The target is an MPN domain-containing protein from Sphingomonas, and the sequence shown may be only one domain of it. Its binding site is a largely hydrophobic surface built from beta strands, with charged residues on the loops and helix around it.

Target sequence: MFGGLDHGDKEAMGIAYLGSERMLLGLRHVAGRHDSVTVPVARIARDAILMEASAVLIAHNHPDGDTRPSAADLSLTRRLAQGLAALDVMLLDHLILGSGSVVSLREHGLL

The starting design, an 88-residue minibinder: SMSFLASVLSGKSDEGTPKLKRSRRRFRRLLANLLISMVQGPGMSPDIRRRFNRIRRKAGRVSADDEEGVEEVLDELEDLLEDVRRRN

Computed backbone of the complex, before any changes:
């Protein structure tokens, strides 16, 4: 029987859309990061506009517990920050959760 | 003085006392866990949304230098995370 292991269901990304005073306006889920099309920057930008968000915060976990950002994490962060900035929406941060630890890409100067 | 929430969101890693740096890291960890737990499970029910917004507002009013107030924010956020996890 197939279990959840074949589908990579442990990795998840949450996208928080924030309004004035950082009020949470909405939350979206992107499951997995095994496919380059799983995080569509254009969809995030559209949702931010539709919700009237002024900022976006993203967080995801690395199932192996390592908080170091991958090349794909960095590429997504740059593309998203640039696309949202064109719409006057700030990418506040990208948080990477590991085993008992977290890395903030903004704190590390990567955003 | 800067509010705790603004301090966390500024990204300035070297500012503040060692305790404030630990508090900011704890806040980020709890926030990341909360967001991921909500998307993997029940989402944001009305009571979860109200509690989150209450904690957010408190974090925005508490000075980063108010160690007791910061600890209260962190404890409330941790309690919220625990409740979300129990619902998963």
């Amino acid at each position: 029987m197939f279990g959840g292991l074949d589908h990579g269901d442990k990795e998840a990304m949450g996208i928080a859309y924030l309004g004035s005073e950082r009020m949470l306006l909405g939350l979206r889920h992107v499951a997995g990061r095994h496919d380059s099309v799983t995080v569509p920057v254009a969809r995030i930008a559209r949702d931010a506009i539709l919700m009237e968000a002024s900022a976006v915060l993203i967080a995801h976990n690395h199932p192996d517990g390592d908080t170091r950002p991958s090349a794909a994490d960095l590429s997504l962060t740059r593309r998203l920050a640039q696309g949202l900035a064109a719409l006057d929406v700030m990418l506040l941060d990208h948080l990477i959760l590991g085993s008992g630890s977290v890395v903030s890409l903004r704190e590390h100067g990567l955003l | 003085s800067m509010s705790f929430l603004a301090s966390v969101l500024s990204g300035k890693s070297d500012e503040g006392t060692p305790k404030l740096k630990r508090s900011r890291r704890r806040f980020r960890r709890l926030l990341a866990n909360l967001l991921i737990s909500m998307v993997q499970g029940p989402g944001m029910s009305p009571d979860i949304r109200r509690r989150f917004n209450r904690i957010r507002r408190k974090a925005g009013r508490v000075s980063a230098d108010d160690e007791e107030g910061v600890e209260e924010v962190l404890d409330e956020l941790e309690d919220l995370l625990e409740d979300v996890r129990r619902r998963n």

The binder's second helix lays Leu31, Ala32, Leu35 and Ile36 against target strand residues that include Ala16, Leu57, Ala59, Leu95 and Leu97. The following loop crosses target Leu27 and His29, and the third helix reaches target Glu21 through Leu24. Every structure and binding outcome here comes from computation, not measurement. Each round edits the working design, the best variant so far, and is judged against it.

In round 1, the binder carrying L31S is computed to bind far less well than the working design. Leu31 rests against target Leu57, whereas serine finds no lasting partner, and binder Leu35 also leaves Leu57 as neighboring contacts shift. A short, polar side chain probably cannot cover this hydrophobic patch.

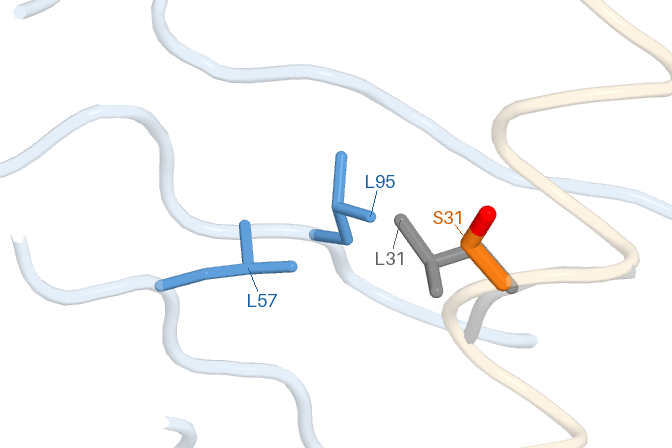
The L31S edit, with the old side chain in gray, the new one in orange, and target Leu57 and Leu95 in blue. Dashes in these pictures mark polar contacts in a single prediction; the text counts only contacts that most of the models share.

Round 2 makes the edit R28V, and the binder is now predicted to bind much less readily. Binder Arg28 lies against target Leu95 and forms a salt bridge with target Glu107. With valine, the complex cannot be modelled reliably. The likely cause is that valine has neither the reach nor the positive charge of arginine.

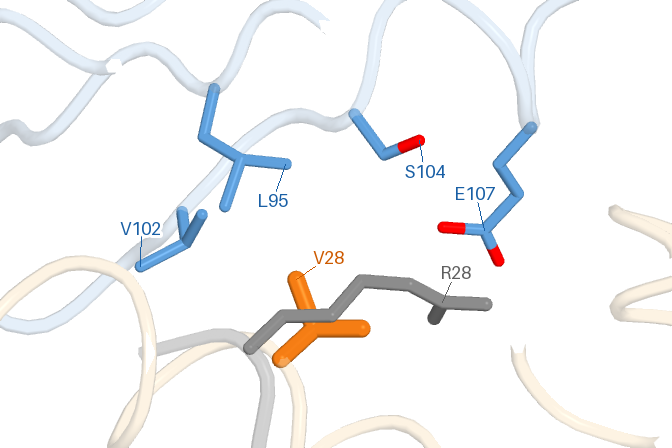
R28V beside target Leu95, Val102, Ser104 and Glu107.

For Q40Y, in round 3, the predicted effect on binding is strongly unfavorable. Gln40, in the loop after the binder's second helix, contacts target Ala12, while tyrosine only grazes target Lys10 and Ala12. Other contacts disappear, including that of binder Val39 with target Gly14, suggesting that the bulky ring disturbs how the binder sits.

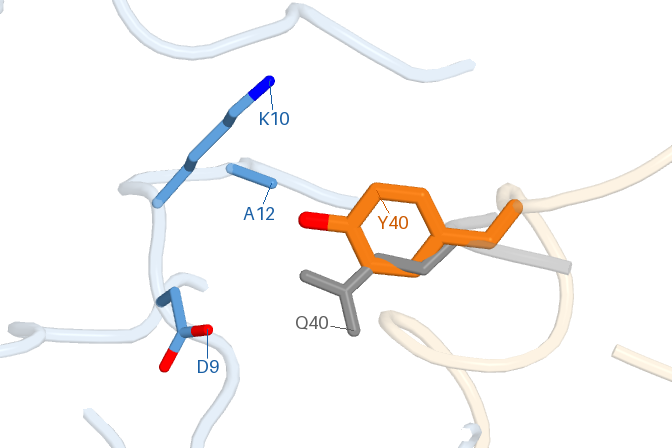
Q40Y with target Asp9, Lys10 and Ala12.

Round 4 combines A32S and M38Y, and computed binding compares very unfavorably with the working design. Binder Ala32 meets target Leu95, and Met38 in the binder's loop meets target Leu27. The variant has no dependable placement. A hydroxyl on the hydrophobic helix face could be costly, as could a rigid ring replacing flexible methionine, but the effects cannot be separated.

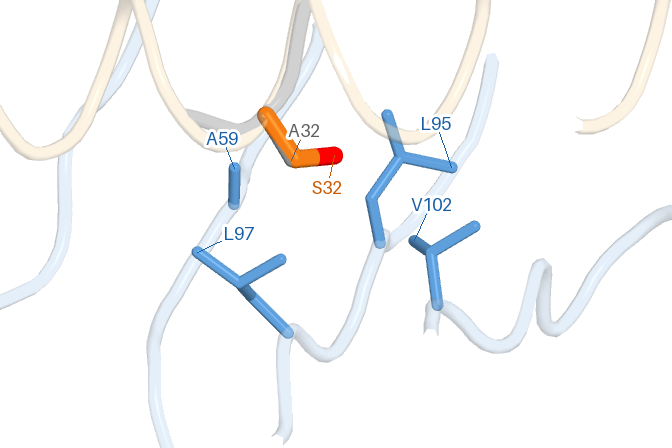
A32S, laid onto the earlier design's pose, with target Ala59, Leu95, Leu97 and Val102.

With R29V and L35F in round 5, the binder is expected to bind less readily. On the second helix, Val29 keeps target Val102 and trades target Gly100 for Ser101. Phe35 retains leucine's partners, target Ala16 and Leu57, and adds target Leu27, but binder Leu31 loses Leu57 and binder Arg28 loses target Leu95. The larger ring may displace its neighbors, although either edit could be responsible.

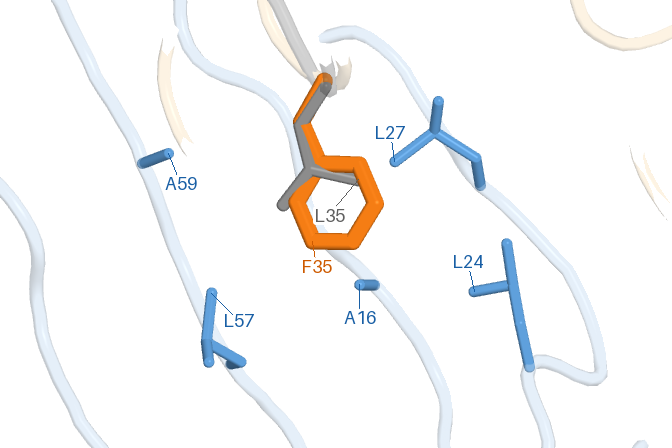
L35F among target Ala16, Leu24, Leu27, Leu57 and Ala59.

In round 6, L31I and I36D together have a strongly unfavorable predicted effect. Binder Leu31 covers target Leu57, while Ile36 nestles against target Ala59, His60, Asn61 and Leu97. No trustworthy pose emerges for the variant. Burying a carboxylate is the more obvious chemical penalty, though the change of branching at position 31 may contribute.

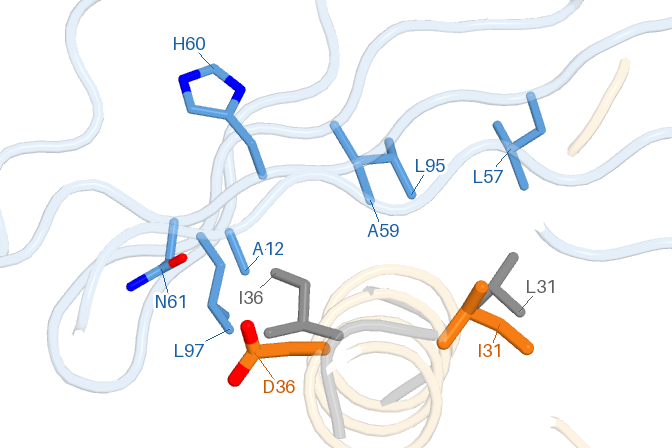
I36D and L31I, laid onto the earlier design's pose, near target Leu57, Ala59, His60, Asn61, Leu95 and Leu97.

Round 7 tests I36H, and the modelled binder fares far worse than the working design. The contacts of Ile36 around target Ala59 and Leu97 give way to an uncertain binding arrangement. This single edit shows that position 36 is sensitive on its own, probably because a flat, polar ring is a poor substitute for an aliphatic side chain here.

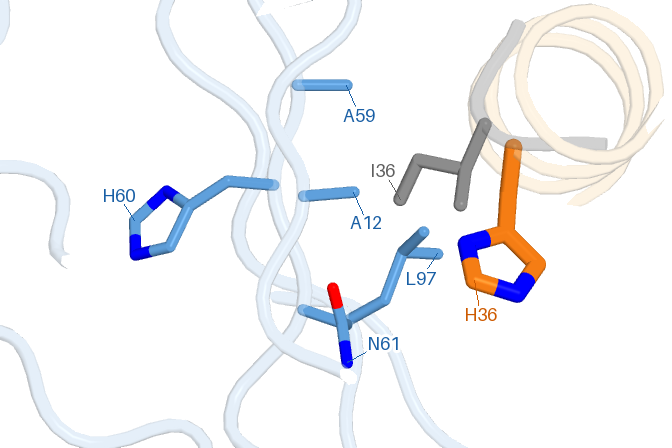
I36H with target Ala12, Ala59, His60, Asn61 and Leu97.

Given R29K and L35K in round 8, the binder is predicted to bind much less readily. Binder Arg29 normally touches target Gly100 and Val102, and Leu35 sits on target Ala16 and Leu57; the variant cannot be placed with confidence. R29K preserves charge, whereas L35K brings a charge onto a nonpolar surface, making it the likelier, though unproven, cause.

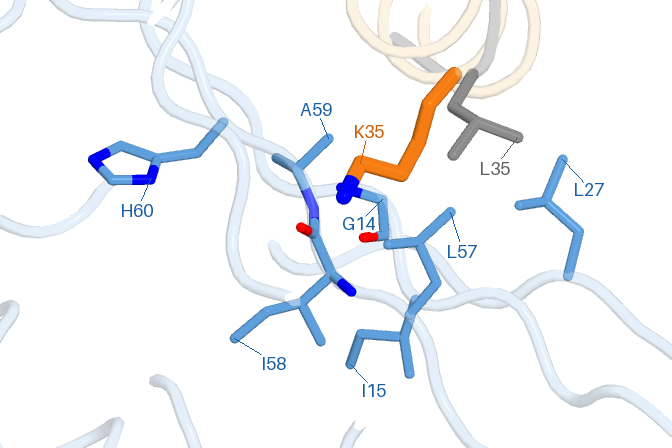
L35K, laid onto the earlier design's pose, near target Gly14, Leu27, Leu57 and Ala59.

The prediction for round 9, S13R with I36T, is strongly unfavorable. Ser13, in a binder loop, adjoins target Glu107, and Ile36 occupies the patch by target Ala59 and Leu97. Neither replacement can be located reliably. Threonine is branched like isoleucine but smaller and more polar, so a penalty would agree with the histidine result, without ruling out an effect of Arg13.

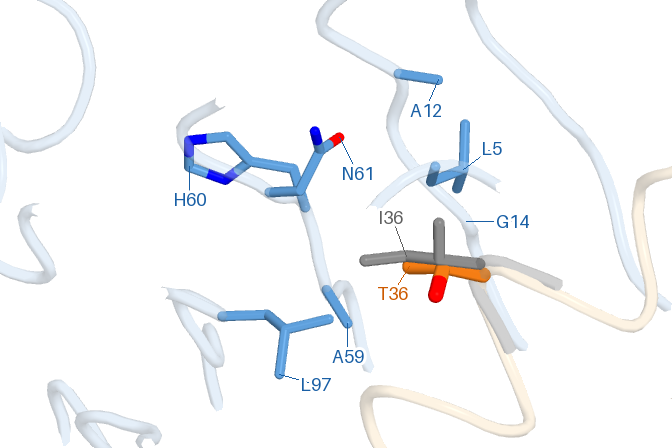
I36T near target Ala12, Ala59, His60, Asn61 and Leu97.

In round 10, the binder carrying L9D is computed to bind comparably to the working design. On the first helix, Asp9 keeps leucine's contact with target Leu92 and adds a salt bridge to target Arg22. Meanwhile, binder Arg56 loses its hold on target Glu21, Arg22 and Met23. Gains and losses may cancel, and the edit is not kept.

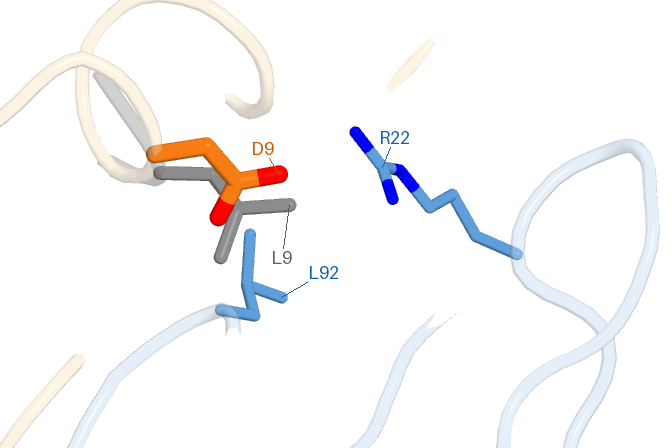
L9D beside target Arg22 and Leu92.

Round 11 introduces R28Q and R29K, and the binder is now expected to bind far less readily. The two arginines span target Leu95, Gly100, Val102 and Glu107, but their replacements yield no convincing complex. Glutamine, like valine, cannot form the salt bridge to Glu107. That fits a need for arginine at binder position 28, although R29K is not tested alone.

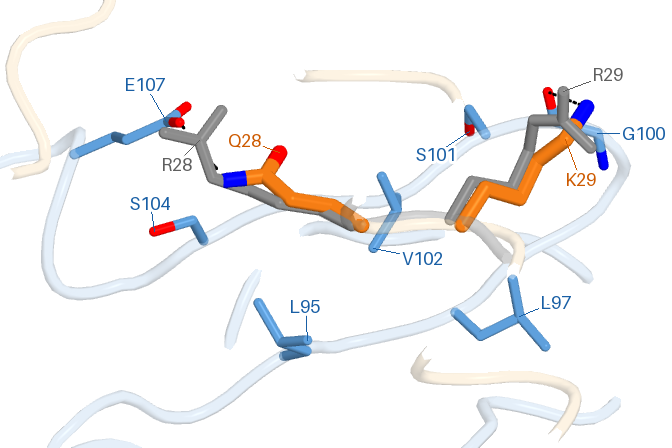
R28Q and R29K with target Leu95, Gly100, Val102 and Glu107.

For Q40P, in round 12, the predicted effect on binding is strongly favorable. Proline gives up glutamine's contact with target Ala12 and only brushes target His29. Elsewhere, the backbone of binder Ile36 gains a hydrogen bond to His29, and binder Leu31 and Leu35 reach target Leu95 and Ala59, respectively, while binder Arg28 and Val39 shed some packing. Unlike glutamine or tyrosine, proline restricts the backbone, and it may shape the loop so that the helix seats better. The Q40P variant becomes the working design.

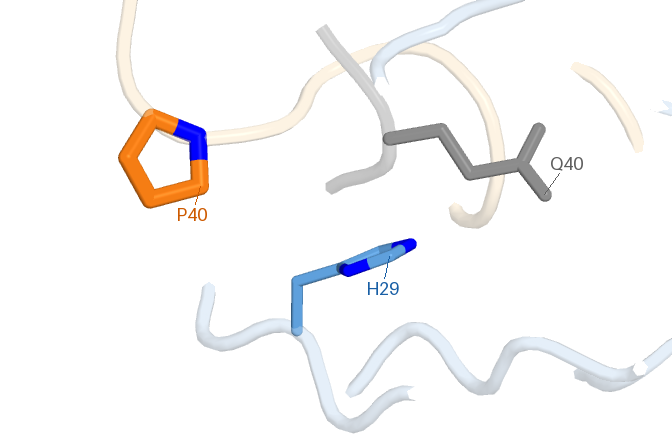
Q40P beside target His29, with the old binder laid onto the new pose.

Round 13 adds V39P and R56M, and computed binding compares favorably with the working design. Binder Val39 had rested on target His29, while Pro39 just skims target Leu27. On the third helix, Met56 lacks arginine's hydrogen bond to the backbone of target Glu21 and scarcely reaches target Arg22 and Met23. New packing appears elsewhere: binder Leu5 on target Arg22, binder Arg28 on target Leu95, and binder Leu35 on target Ile58. The benefit may therefore be indirect, and neither edit can claim it alone. Both are carried forward.

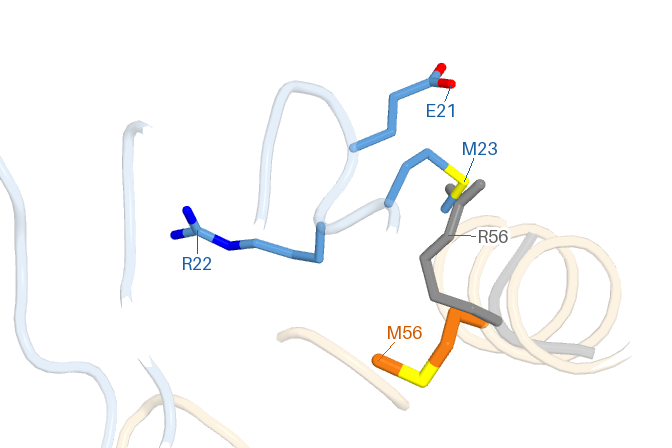
R56M with target Glu21, Arg22 and Met23.

With R57L in round 14, the binder is predicted to bind much as before. Arg57, on the third helix, forms a salt bridge with target Glu21 and leans on target Met23; leucine simply touches Glu21. This salt bridge seems dispensable, perhaps because water competes for the charges. The working design stays unchanged.

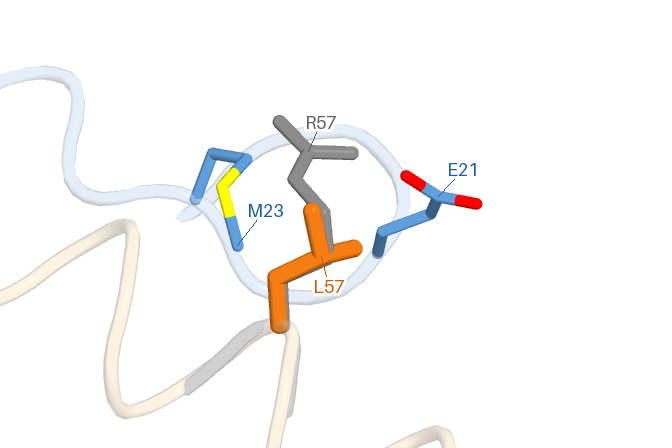
R57L beside target Glu21 and Met23.

In round 15, the computed effect of I36L is essentially null. Leucine keeps target His60, Asn61 and Leu97 and picks up target Ala12 and Met13, losing target Ala59 and the backbone hydrogen bond to target His29. Set beside the polar replacements, this suggests that aliphatic bulk matters more than exact branching. Ile36 is retained.

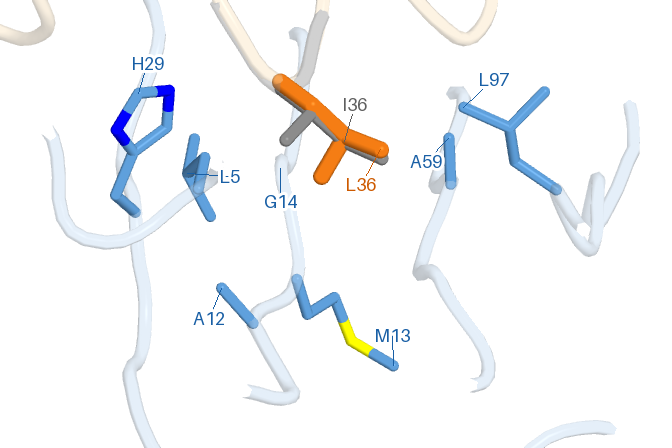
I36L among target Ala12, Met13, His29, Ala59 and Leu97.

Round 16 pairs S13K with R57H, and the modelled binder performs about as well as the working design. Binder Lys13 still touches target Glu107 but lacks serine's hydrogen bond. His57 hydrogen-bonds to target Glu21 in place of arginine's salt bridge and leaves target Met23. Both binder positions appear tolerant, and neither edit is kept.

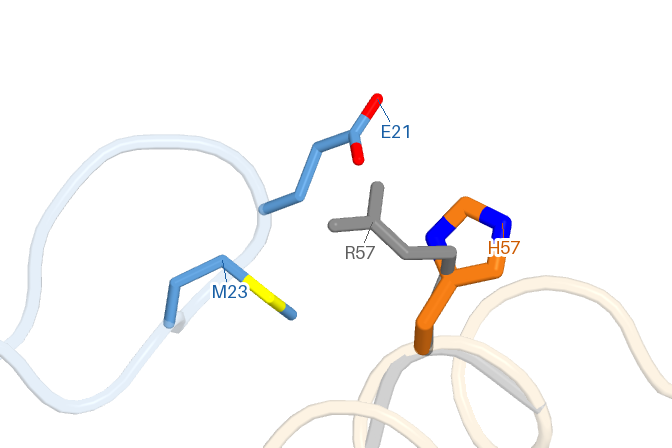
R57H with target Glu21 and Met23.

After R29N in round 17, the binder is expected to bind about as readily as before. Asparagine keeps target Val102 but not Gly100, and binder Arg28 slips off target Leu95. Position 29 thus seems to need neither length nor charge, at least in this design, which points toward the accompanying edits in rounds 5, 8 and 11. Arg29 stays.

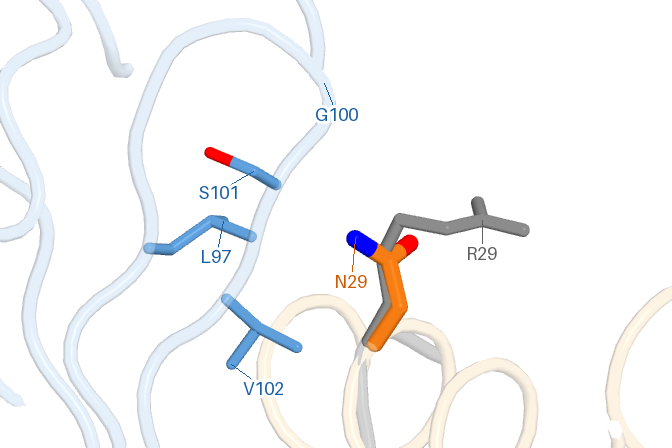
R29N near target Leu97, Gly100, Ser101 and Val102.

For S10W, in round 18, the prediction shows little effect on binding. Ser10, on the binder's first helix, hardly reaches target Arg106, whereas tryptophan lies against target Met90, Leu92 and Arg106. The contacts do not explain why this added packing brings no gain. The edit is not adopted.

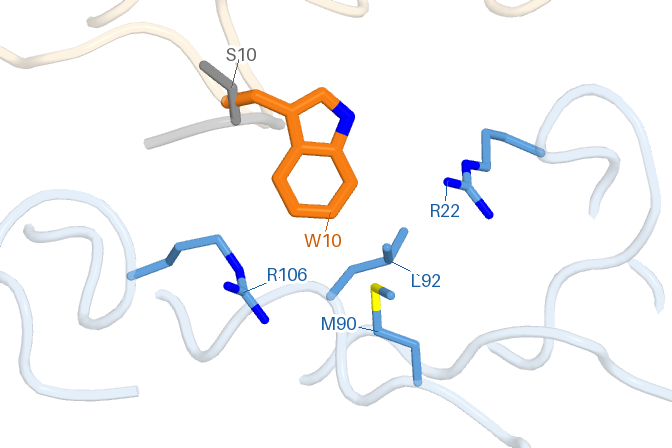
S10W with target Arg22, Met90, Leu92 and Arg106.

The best design overall carries V39P, Q40P and R56M. It is predicted to bind far better than the start, and its interface is modelled with confidence.

Its sequence: SMSFLASVLSGKSDEGTPKLKRSRRRFRRLLANLLISMPPGPGMSPDIRRRFNRIMRKAGRVSADDEEGVEEVLDELEDLLEDVRRRN

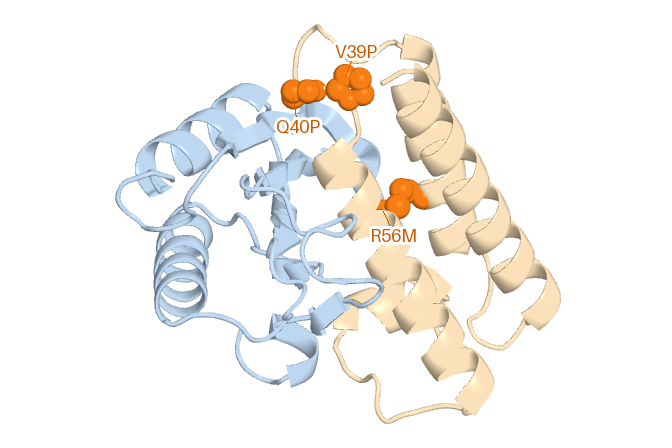
The whole final complex, with the target in pale blue, the binder in pale orange and the side chains that differ from the start as orange spheres.

Against this target, the predictions favor a helix with an aliphatic face: binder Leu31 on target Leu57 and Leu95, a small Ala32 on target Leu95 and Leu97, Leu35 around target Ala16 and Ala59, and isoleucine or leucine at position 36. Every variant with a polar or charged replacement on this face fares far worse, although only positions 31 and 36 are tested singly. Beside this face, they favor arginine at binder position 28, within reach of target Glu107.

In the following binder loop, the predictions favor proline at position 40 and disfavor tyrosine, while Pro39 is supported only together with Met56 on the third helix. The loop's role appears to be one of shape: in the final model, the backbones of binder Leu35, Ile36 and Met38 hydrogen-bond to target His29, and binder Gly41 pairs with the backbone of target Leu27. Binder positions 9, 10, 13, 29 and 57 can accept changes, but an added salt bridge or aromatic ring among them brings no predicted gain. The computed preference is to preserve the hydrophobic face and its flanking arginine, constrain the loop, and keep polar side chains off the center of the site.